# Side-chain substitutions in a minibinder against ribonuclease VapC

The target was ribonuclease VapC from Actinomycetota.

Target sequence: MTVFFDTNLLAYQFDDAEPTRQARARQVFLESASEAVVSTQVLLELHAVLTRKLGRSRAQARQVLDALELDVVPADASLVRRAARTADEHALSIFDAMVLEAAVLAGCSELWTEDLSHGSSLRGVRVVNPFRADGQ

Starting minibinder sequence: PLSPAIETLLRGLARYSDEEIDELLSADDSAPKRDFVDAVIRGGFSGDDWIALVTFLGAARRAYRRARARAQ

Here is the predicted structure of the unmutated complex.
């Protein structure tokens, strides 16, 4: 089973202001990273979160990106155009649609994210928010 | 300098057998994997310590897999 990790699955691991989410993101990563993929967009967003929100140096951000041994789905113009259609059809931001379409391209069964409706299925990909308990 | 929590974790890793290391690296759930994950989470590492730990674990996993490949 292949799962797609959205940016916060990685970023919360380093976020001391969010201890509950930090612990959960670390747990998910340690349990599932061997089956996980991300995209070039997720890596760019992680770099931005590390350096701009979390105050890490560019050297530290590079160290994190080098250390994360995840399969990466590349983005090209075709993916962006498909995402634009998906964003229009499903009333998503372009960035959420890009994440979804990257997961589709990689053949993921699940997209793990905080930003889309938990439990929904979009484009044949099940959305899982690991930061919410079921029936909460 | 390494935090006490990281030192404790590294000492724990030195006690694992080759079979337990293989279970930690597998996608399958296992008692050694659950115990390792629980110990790491209980460690409560700062974001800075986590950068170091993730870097170390990635390098160690890569080195372990290379050593196993050469032995076969």
């Amino acid at each position: 089973m292949t799962v797609f990790f959205d940016t916060n699955l990685l970023a919360y691991q380093f976020d001391d202001a969010e201890p509950t989410r930090q612990a959960r993101a670390r747990q998910v990563f340690l349990e599932s990273a061997s089956e996980a993929v991300v995209s070039t967009q997720v890596l760019l967003e992680l770099h931005a979160v590390l350096t701009r929100k979390l105050g890490r140096s560019r050297a530290q951000a590079r160290q994190v990106l080098d250390a994360l041994e995840l399969d990466v789905v590349p983005a090209d113009a075709s993916l962006v155009r498909r995402a634009a259609r998906t964003a229009d059809e499903h009333a998503l931001s372009i960035f959420d649609a890009m994440v979804l379409e990257a997961a589709v391209l990689a053949g993921c069964s699940e997209l793990w994210t905080e930003d889309l409706s938990h439990g929904s299925s979009l484009r044949g990909v099940r959305v899982v928010n690991p930061f919410r308990a079921d029936g909460q | 300098p390494l935090s006490p929590a990281i030192e404790t974790l590294l000492r724990g890793l030195a006690r694992y057998s080759d079979e337990e290391i293989d279970e930690l690296l597998s996608a399958d759930d296992s008692a050694p994997k659950r115990d390792f994950v629980d110990a790491v989470i209980r460690g409560g590492f700062s974001g800075d310590d986590w950068i170091a730990l993730v870097t170390f674990l990635g390098a160690a996993r890569r080195a372990y897999r290379r050593a196993r490949a050469r032995a076969q």

All structures and binding outcomes given here were predicted by a computer model, and none was measured.

## Binder helices 3 and 4 and the loop between them

The first design, K33P/F45M/R62Y, brought a large predicted loss against the starting binder. K33 had hydrogen-bonded to the backbone of target E31, the F45 backbone to target R26, and R62 had formed a salt bridge with target E69. Proline and tyrosine lack the positive charge of the residues they replaced, and proline can distort a helix. The variant could not be placed reliably on the target, so these explanations remained inferences.

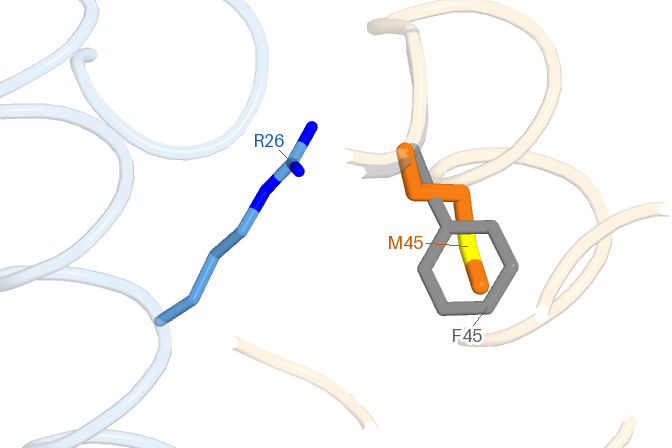
F45M beside target R26, with the old side chain in gray, the new one in orange and target residues in blue. The close-ups each come from a single predicted structure, whose polar contacts are dashed; the text follows the consensus of the predictions, so the two can differ.

I41S/G47R/V54L gave a clear predicted loss. In helix 3, I41 had rested against target A23, R26 and Q27. In helix 4, the G47 backbone had hydrogen-bonded to target D16, while V54 only grazed the target. None of the new residues held a consistent contact, the binder shifted, and its V37 lost touch with target L30 and E31. Serine was plausibly too small and polar to replace isoleucine.

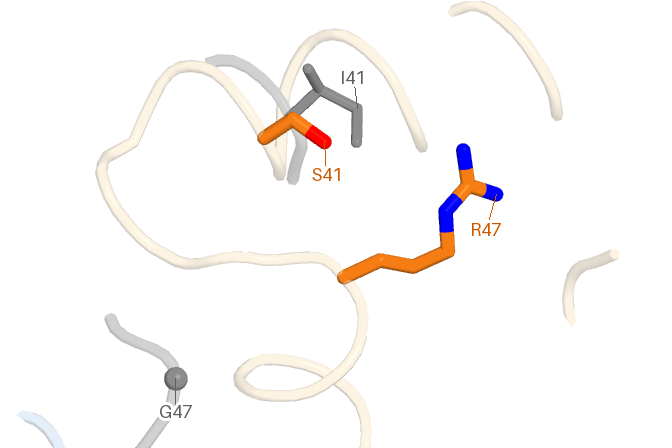
G47R and I41S, with the old binder laid onto the new pose and no target residue near enough to be drawn.

A large predicted loss followed F45G/D48Y. Tyrosine removed the charge with which D48 had paired with target R56. Glycine could in principle have kept the backbone bond from position 45 to target R26, but may have loosened the loop between the helices. No dependable complex emerged to distinguish these possibilities.

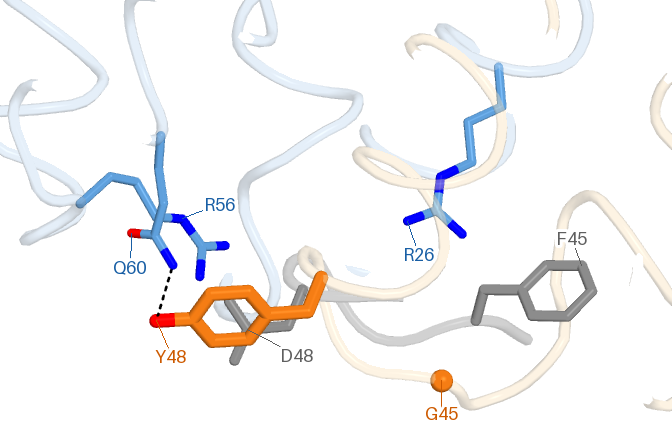
D48Y and F45G with target R26, R56 and Q60.

A27S/I41S/W50F also produced a large predicted loss, leaving the binder's position uncertain. Binder A27, in a loop, had touched target E35. W50 had hydrogen-bonded to target Q13 and lain against Q13, F14, R26 and L30. Phenylalanine kept an aromatic ring but had no side-chain donor for that bond, while serine again removed the bulk of I41.

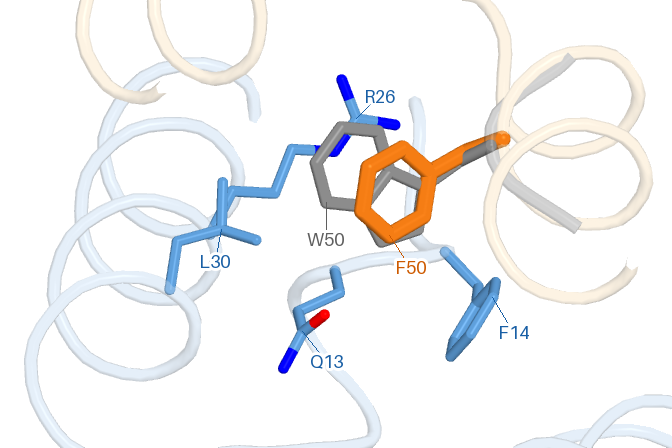
W50F with target Q13, F14, R26 and L30.

For V40S/F45H/I51V, the predicted loss was large. V40 had covered target L30, and I51 had fitted against target F14, Q60, Q63 and V64. Shortening both probably weakened the nonpolar contact of each helix, and histidine made loop position 45 more polar. The model found no trustworthy arrangement in which to check this.

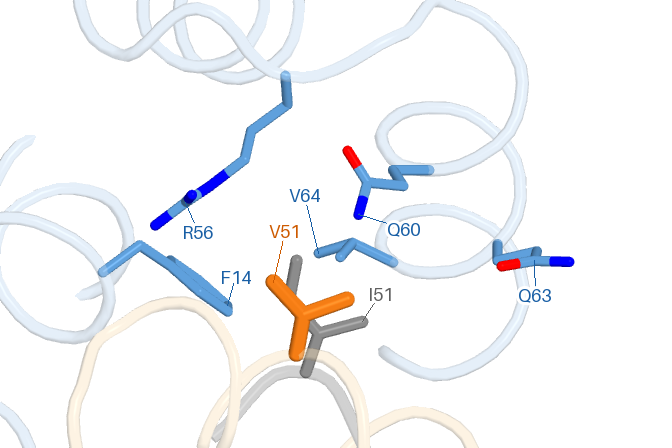
I51V with target F14, R56, Q60, Q63 and V64.

## The target surface around R26, L30 and Q63

I41D/S46G/T55S resulted in a large predicted loss and an unresolved binding mode. Aspartate put a charge where I41 had made nonpolar contact with target A23, R26 and Q27, and the nearby arginine was evidently not enough to rescue the design. S46 had bonded to target R26 through its backbone, and T55 had hydrogen-bonded to target Q63. Their replacements could still form such bonds, but with more conformational freedom.

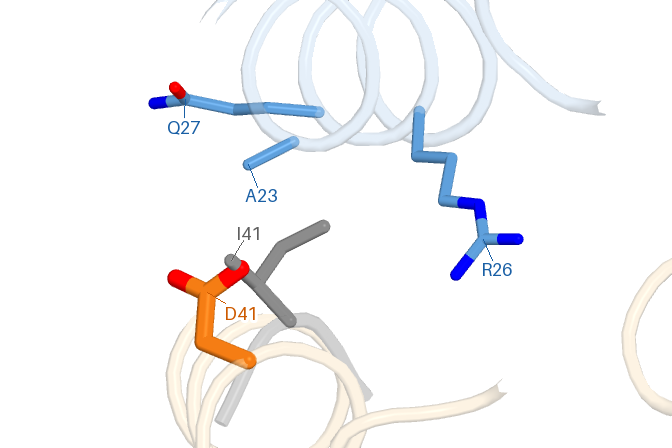
I41D with target A23, R26 and Q27.

With V40A/L57R came another large predicted loss. Both binder residues had faced target L30, V40 closely and L57 only marginally. Alanine offered that leucine less surface, and arginine brought a charge near it. Either might have disrupted the patch, although the complex was too uncertain to show how.

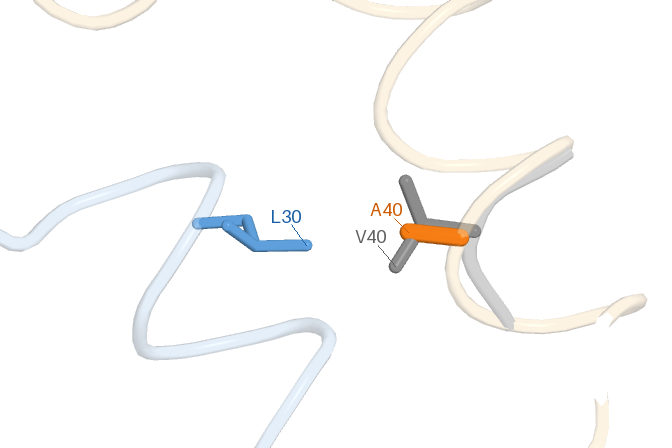
V40A beside target L30.

The I41S/R42G/T55V design incurred a large predicted loss, again without a reliable placement. Valine lacked the hydroxyl that T55 had offered target Q63. R42 had made no lasting target contact, but glycine there could have destabilized helix 3. Every design with a small polar or charged residue in place of I41 had now lost ground, though always alongside other substitutions.

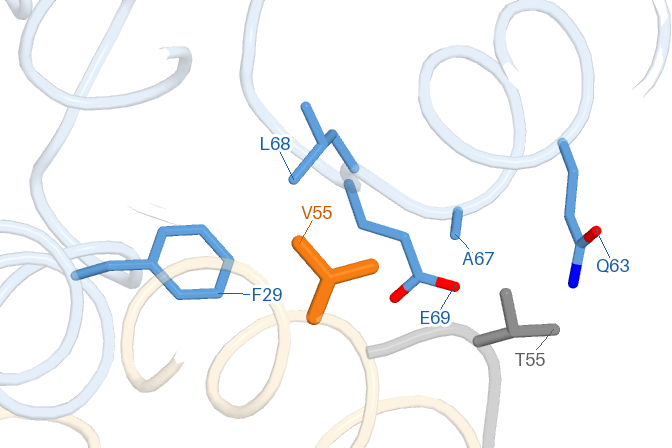
T55V, with the variant laid onto the earlier design's pose, near target F29, Q63, A67, L68 and E69.

## The target surface around Q13 and F14

A27P/A31E/W50Y left predicted binding essentially unchanged. Y50 preserved the hydrogen bond to target Q13 and the contacts with Q13, F14 and R26, though it did not reach L30. Tyrosine, like tryptophan, combines a ring with a hydrogen-bond donor. Binder P27 made a backbone bond to target S34, while binder E31 made no stable contact. New polar links to target Q60 and E69 may have offset others lost at target E31 and R26. The starting binder remained the best design so far.

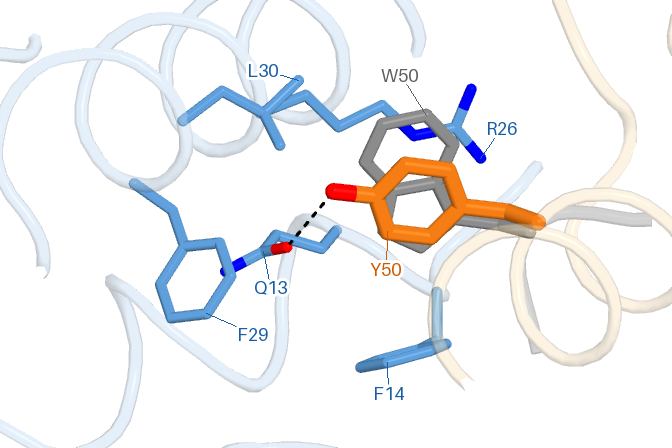
W50Y with target Q13, F14, R26, F29 and L30.

G47P/F56I was likewise neutral in the prediction and was not retained. Proline cannot donate a backbone hydrogen bond, and P47 instead leaned against target D16 and R56. Its location at the start of helix 4, where proline is often tolerated, may have helped. Binder position 56 stayed out of steady contact. V54 settled against target F29 and L68, while the bonds from binder S46 and T55 disappeared.

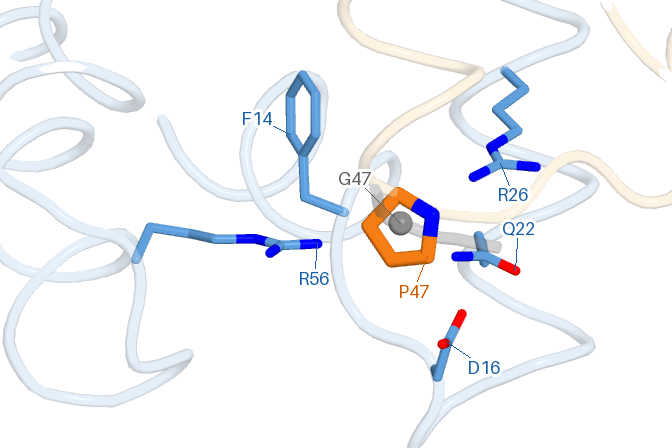
G47P with target F14, D16, Q22, R26 and R56.

A27L/V54F delivered a large predicted gain and became the best design so far. Valine 54 had only skimmed target Q13, A67 and L68, whereas phenylalanine nestled against F14, F29, V64, A67 and L68. The larger ring appeared to fill a hydrophobic hollow that valine had left open. Further along helix 4, R61 met target E69, and R62 bonded to the backbone of target D66. L27 gave up the contact with target E35 and made no other, so F54 was the likelier source of the gain.

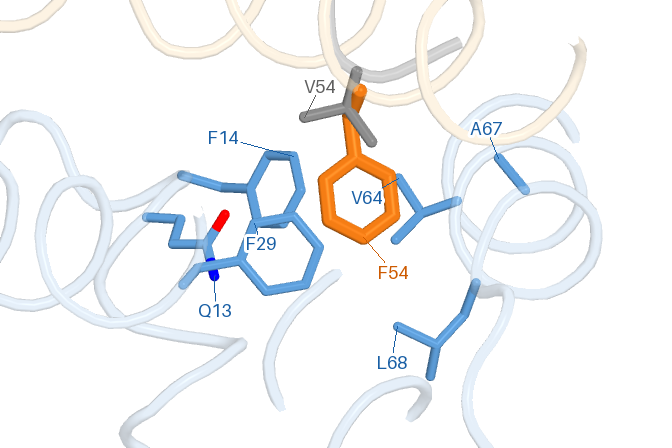
V54F with target Q13, F14, F29, V64, A67 and L68.

Applied to this new background, W50R/L53V/F54L caused a large predicted loss, with no credible bound arrangement. Arginine replaced the ring that had lain against target F14 and R26, and its charge may have been repelled by R26. Leucine at 54 remained hydrophobic but offered less surface than phenylalanine. L53 had not been in regular contact with the target.

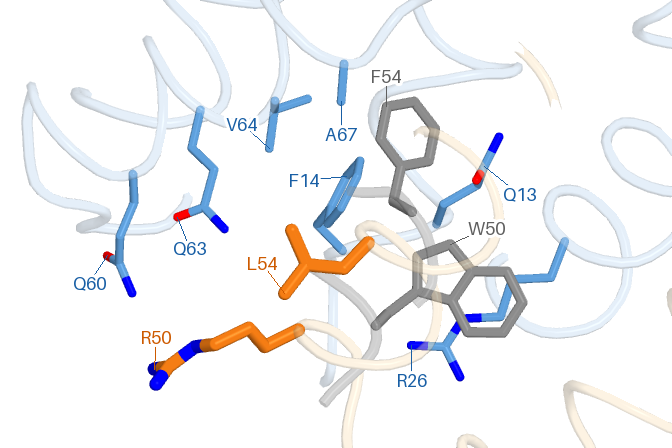
W50R and F54L, with the variant laid onto the earlier design's pose, near target Q13, F14, R26, Q60, Q63, V64 and A67.

The predicted loss for W50Y/F54V was large as well. Y50 reproduced the tryptophan's contacts with target Q13, F14 and R26, but V54 withdrew from the hollow and merely brushed target A67. Binder I51 and T55 also lost interactions with target Q60 and Q63, respectively. Since tyrosine had been tolerated earlier, the missing phenylalanine was the more probable cause.

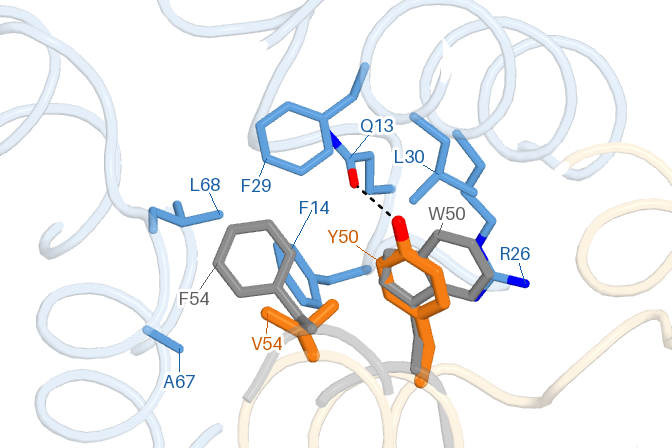
W50Y and F54V with target Q13, F14, R26, F29, L30, A67 and L68.

## Binder helix 3 and its flanking regions

V37Y/F45I led to a large predicted loss. V37 had sat against target Q27, L30 and E31. Tyrosine kept the latter pair and added a hydrogen bond to the L30 backbone, but it left Q27, and binder K33 lost its hold on target E31. I45 maintained the backbone bond to target R26. The bulky ring may have disturbed the seating of helix 3, at a cost that its new bond did not repay.

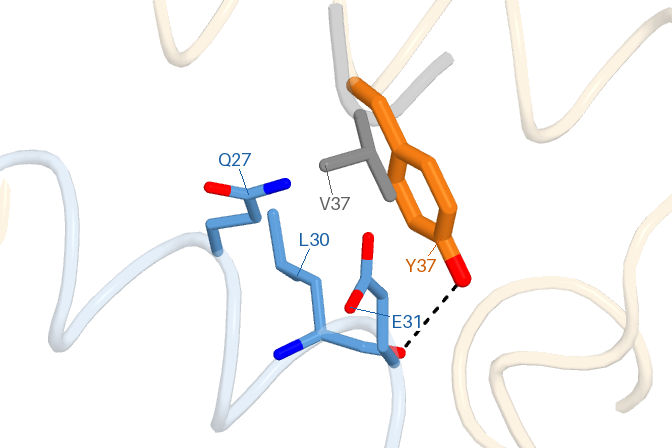
V37Y with target Q27, L30 and E31.

L27A/D28P/W50Y yielded a clear predicted gain and was carried forward as the best design so far. Binder D28 had lain close to target E35, so proline removed a likely repulsion between negative charges and may also have stiffened the loop. Neither A27 nor P28 held a target contact, and Y50 matched the contacts of W50. Binder S46 and T55 actually lost interactions, so the contacts alone did not explain the gain. Restoring A27 did, however, support the view that leucine had contributed little.

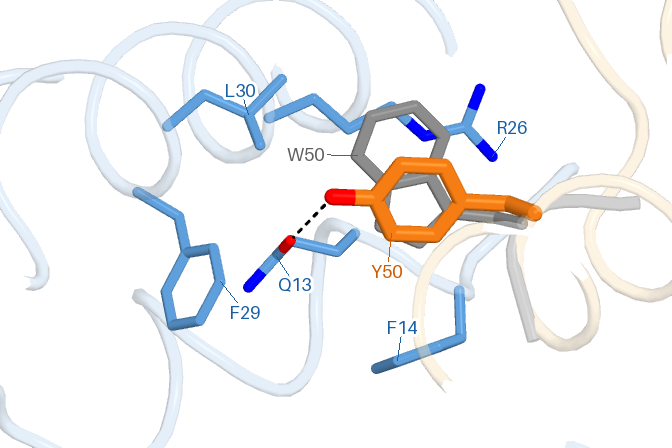
W50Y with target Q13, F14, R26, F29 and L30.

## The target surface around Q60, V64 and A67

Against that design, F54V/G58L showed a large predicted loss. Valine kept none of the phenylalanine's contacts. L58, one helical turn along, reached target F29, A67 and L68, where glycine had scarcely approached A67 and E69. It did not reach target F14 or V64, which suggested that covering only part of the hollow could not replace a ring at position 54.

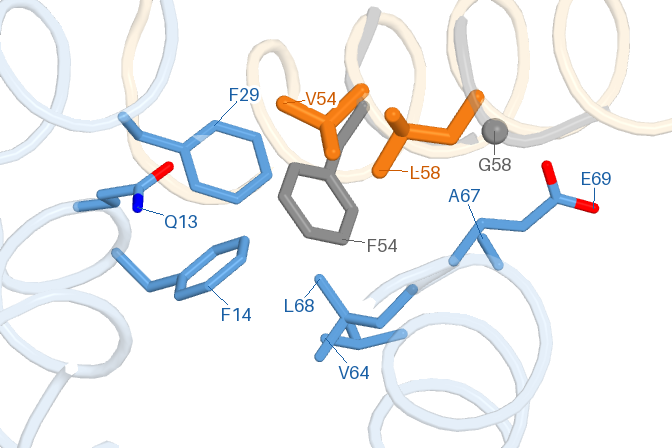
F54V and G58L with target Q13, F14, F29, V64, A67, L68 and E69.

V37E/F45A/I51E suffered a large predicted loss. E51 stayed against target F14 and V64, and gained a salt bridge with R56 and a hydrogen bond to Q60. These may not have paid for placing a charge beside nonpolar residues. E37 touched only target L30 and could have been repelled by target E31, with which binder K33 lost contact. Binder V40 also parted from target L30, while A45 kept its backbone bond to target R26.

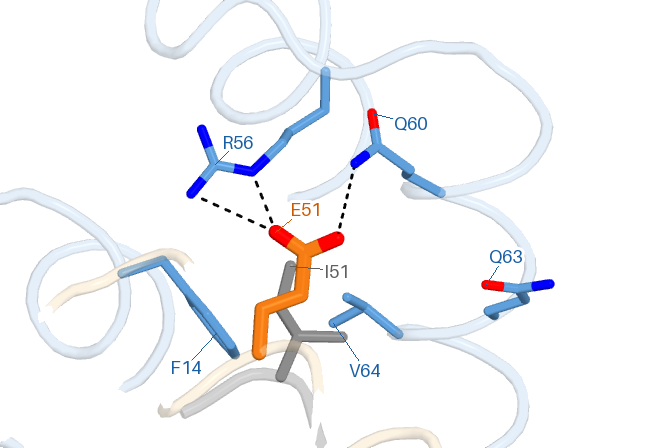
I51E with target F14, R56, Q60, Q63 and V64.

K33A/V37Y/I51M ended in a large predicted loss. Methionine retained the isoleucine's contacts with target F14, Q60 and V64 and added R56, although binder D48 lost its bond to Q60. The larger changes were in helix 3. A33 no longer engaged target E31, Y37 touched only target L30, and binder F36 and I41 lost contact with target L30 and A23, respectively. This again suggested that tyrosine fitted poorly at 37, without establishing the effect of M51.

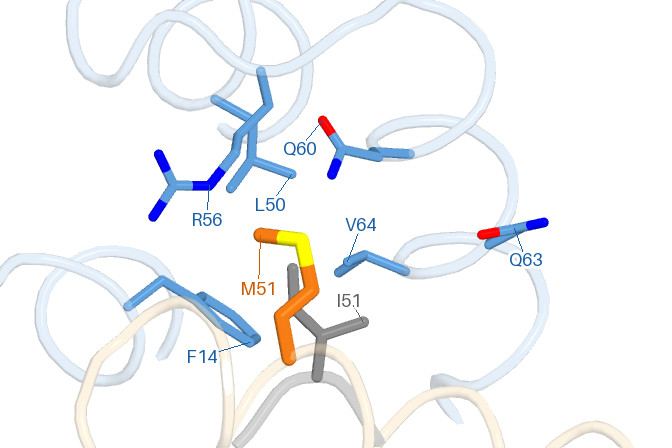
I51M with target F14, L50, R56, Q60, Q63 and V64.

## The resulting interface

The best design overall came from L27A/D28P/W50Y and differed from the starting binder by D28P/W50Y/V54F. It represented a large predicted gain over the start, and its interface was modelled with confidence.

Final minibinder sequence: PLSPAIETLLRGLARYSDEEIDELLSAPDSAPKRDFVDAVIRGGFSGDDYIALFTFLGAARRAYRRARARAQ

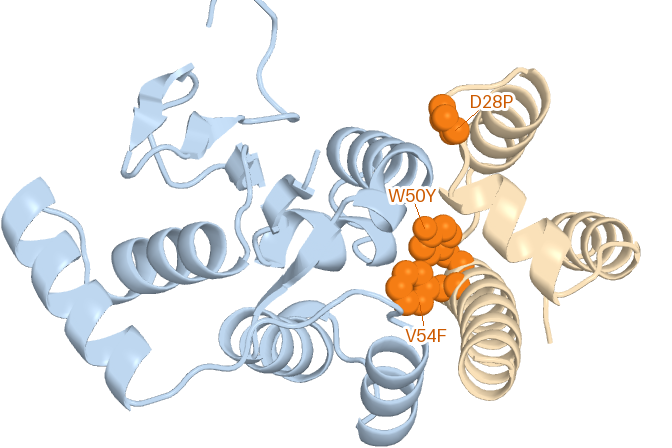
The whole final complex, with the target in pale blue, the binder in pale orange and side chains differing from the start as orange spheres.

Because substitutions were always made in combination, the preferences at individual positions were inferred. Most clearly, the predictions favored a large aromatic side chain at binder position 54, filling the hollow formed by target F14, F29, V64, A67 and L68. Position 50 suited a ring bearing a hydrogen-bond donor for target Q13, either tyrosine or tryptophan. Branched nonpolar residues were favored at 51, against target F14 and V64, and at 37, 40 and 41, along the target helix that carries A23, Q27 and L30.

Around this core, the favored design kept binder K33, D48 and R62 opposite target E31, R56 and E69, respectively, together with backbone bonds from binder F45 and G47 to target R26 and D16. It also had no acidic residue at 28, near target E35. The predictions argued against smaller side chains at 40, 41 and 54, tyrosine at 37, replacement of F45, and charges within the nonpolar core, even where a substitution brought a new hydrogen bond or salt bridge.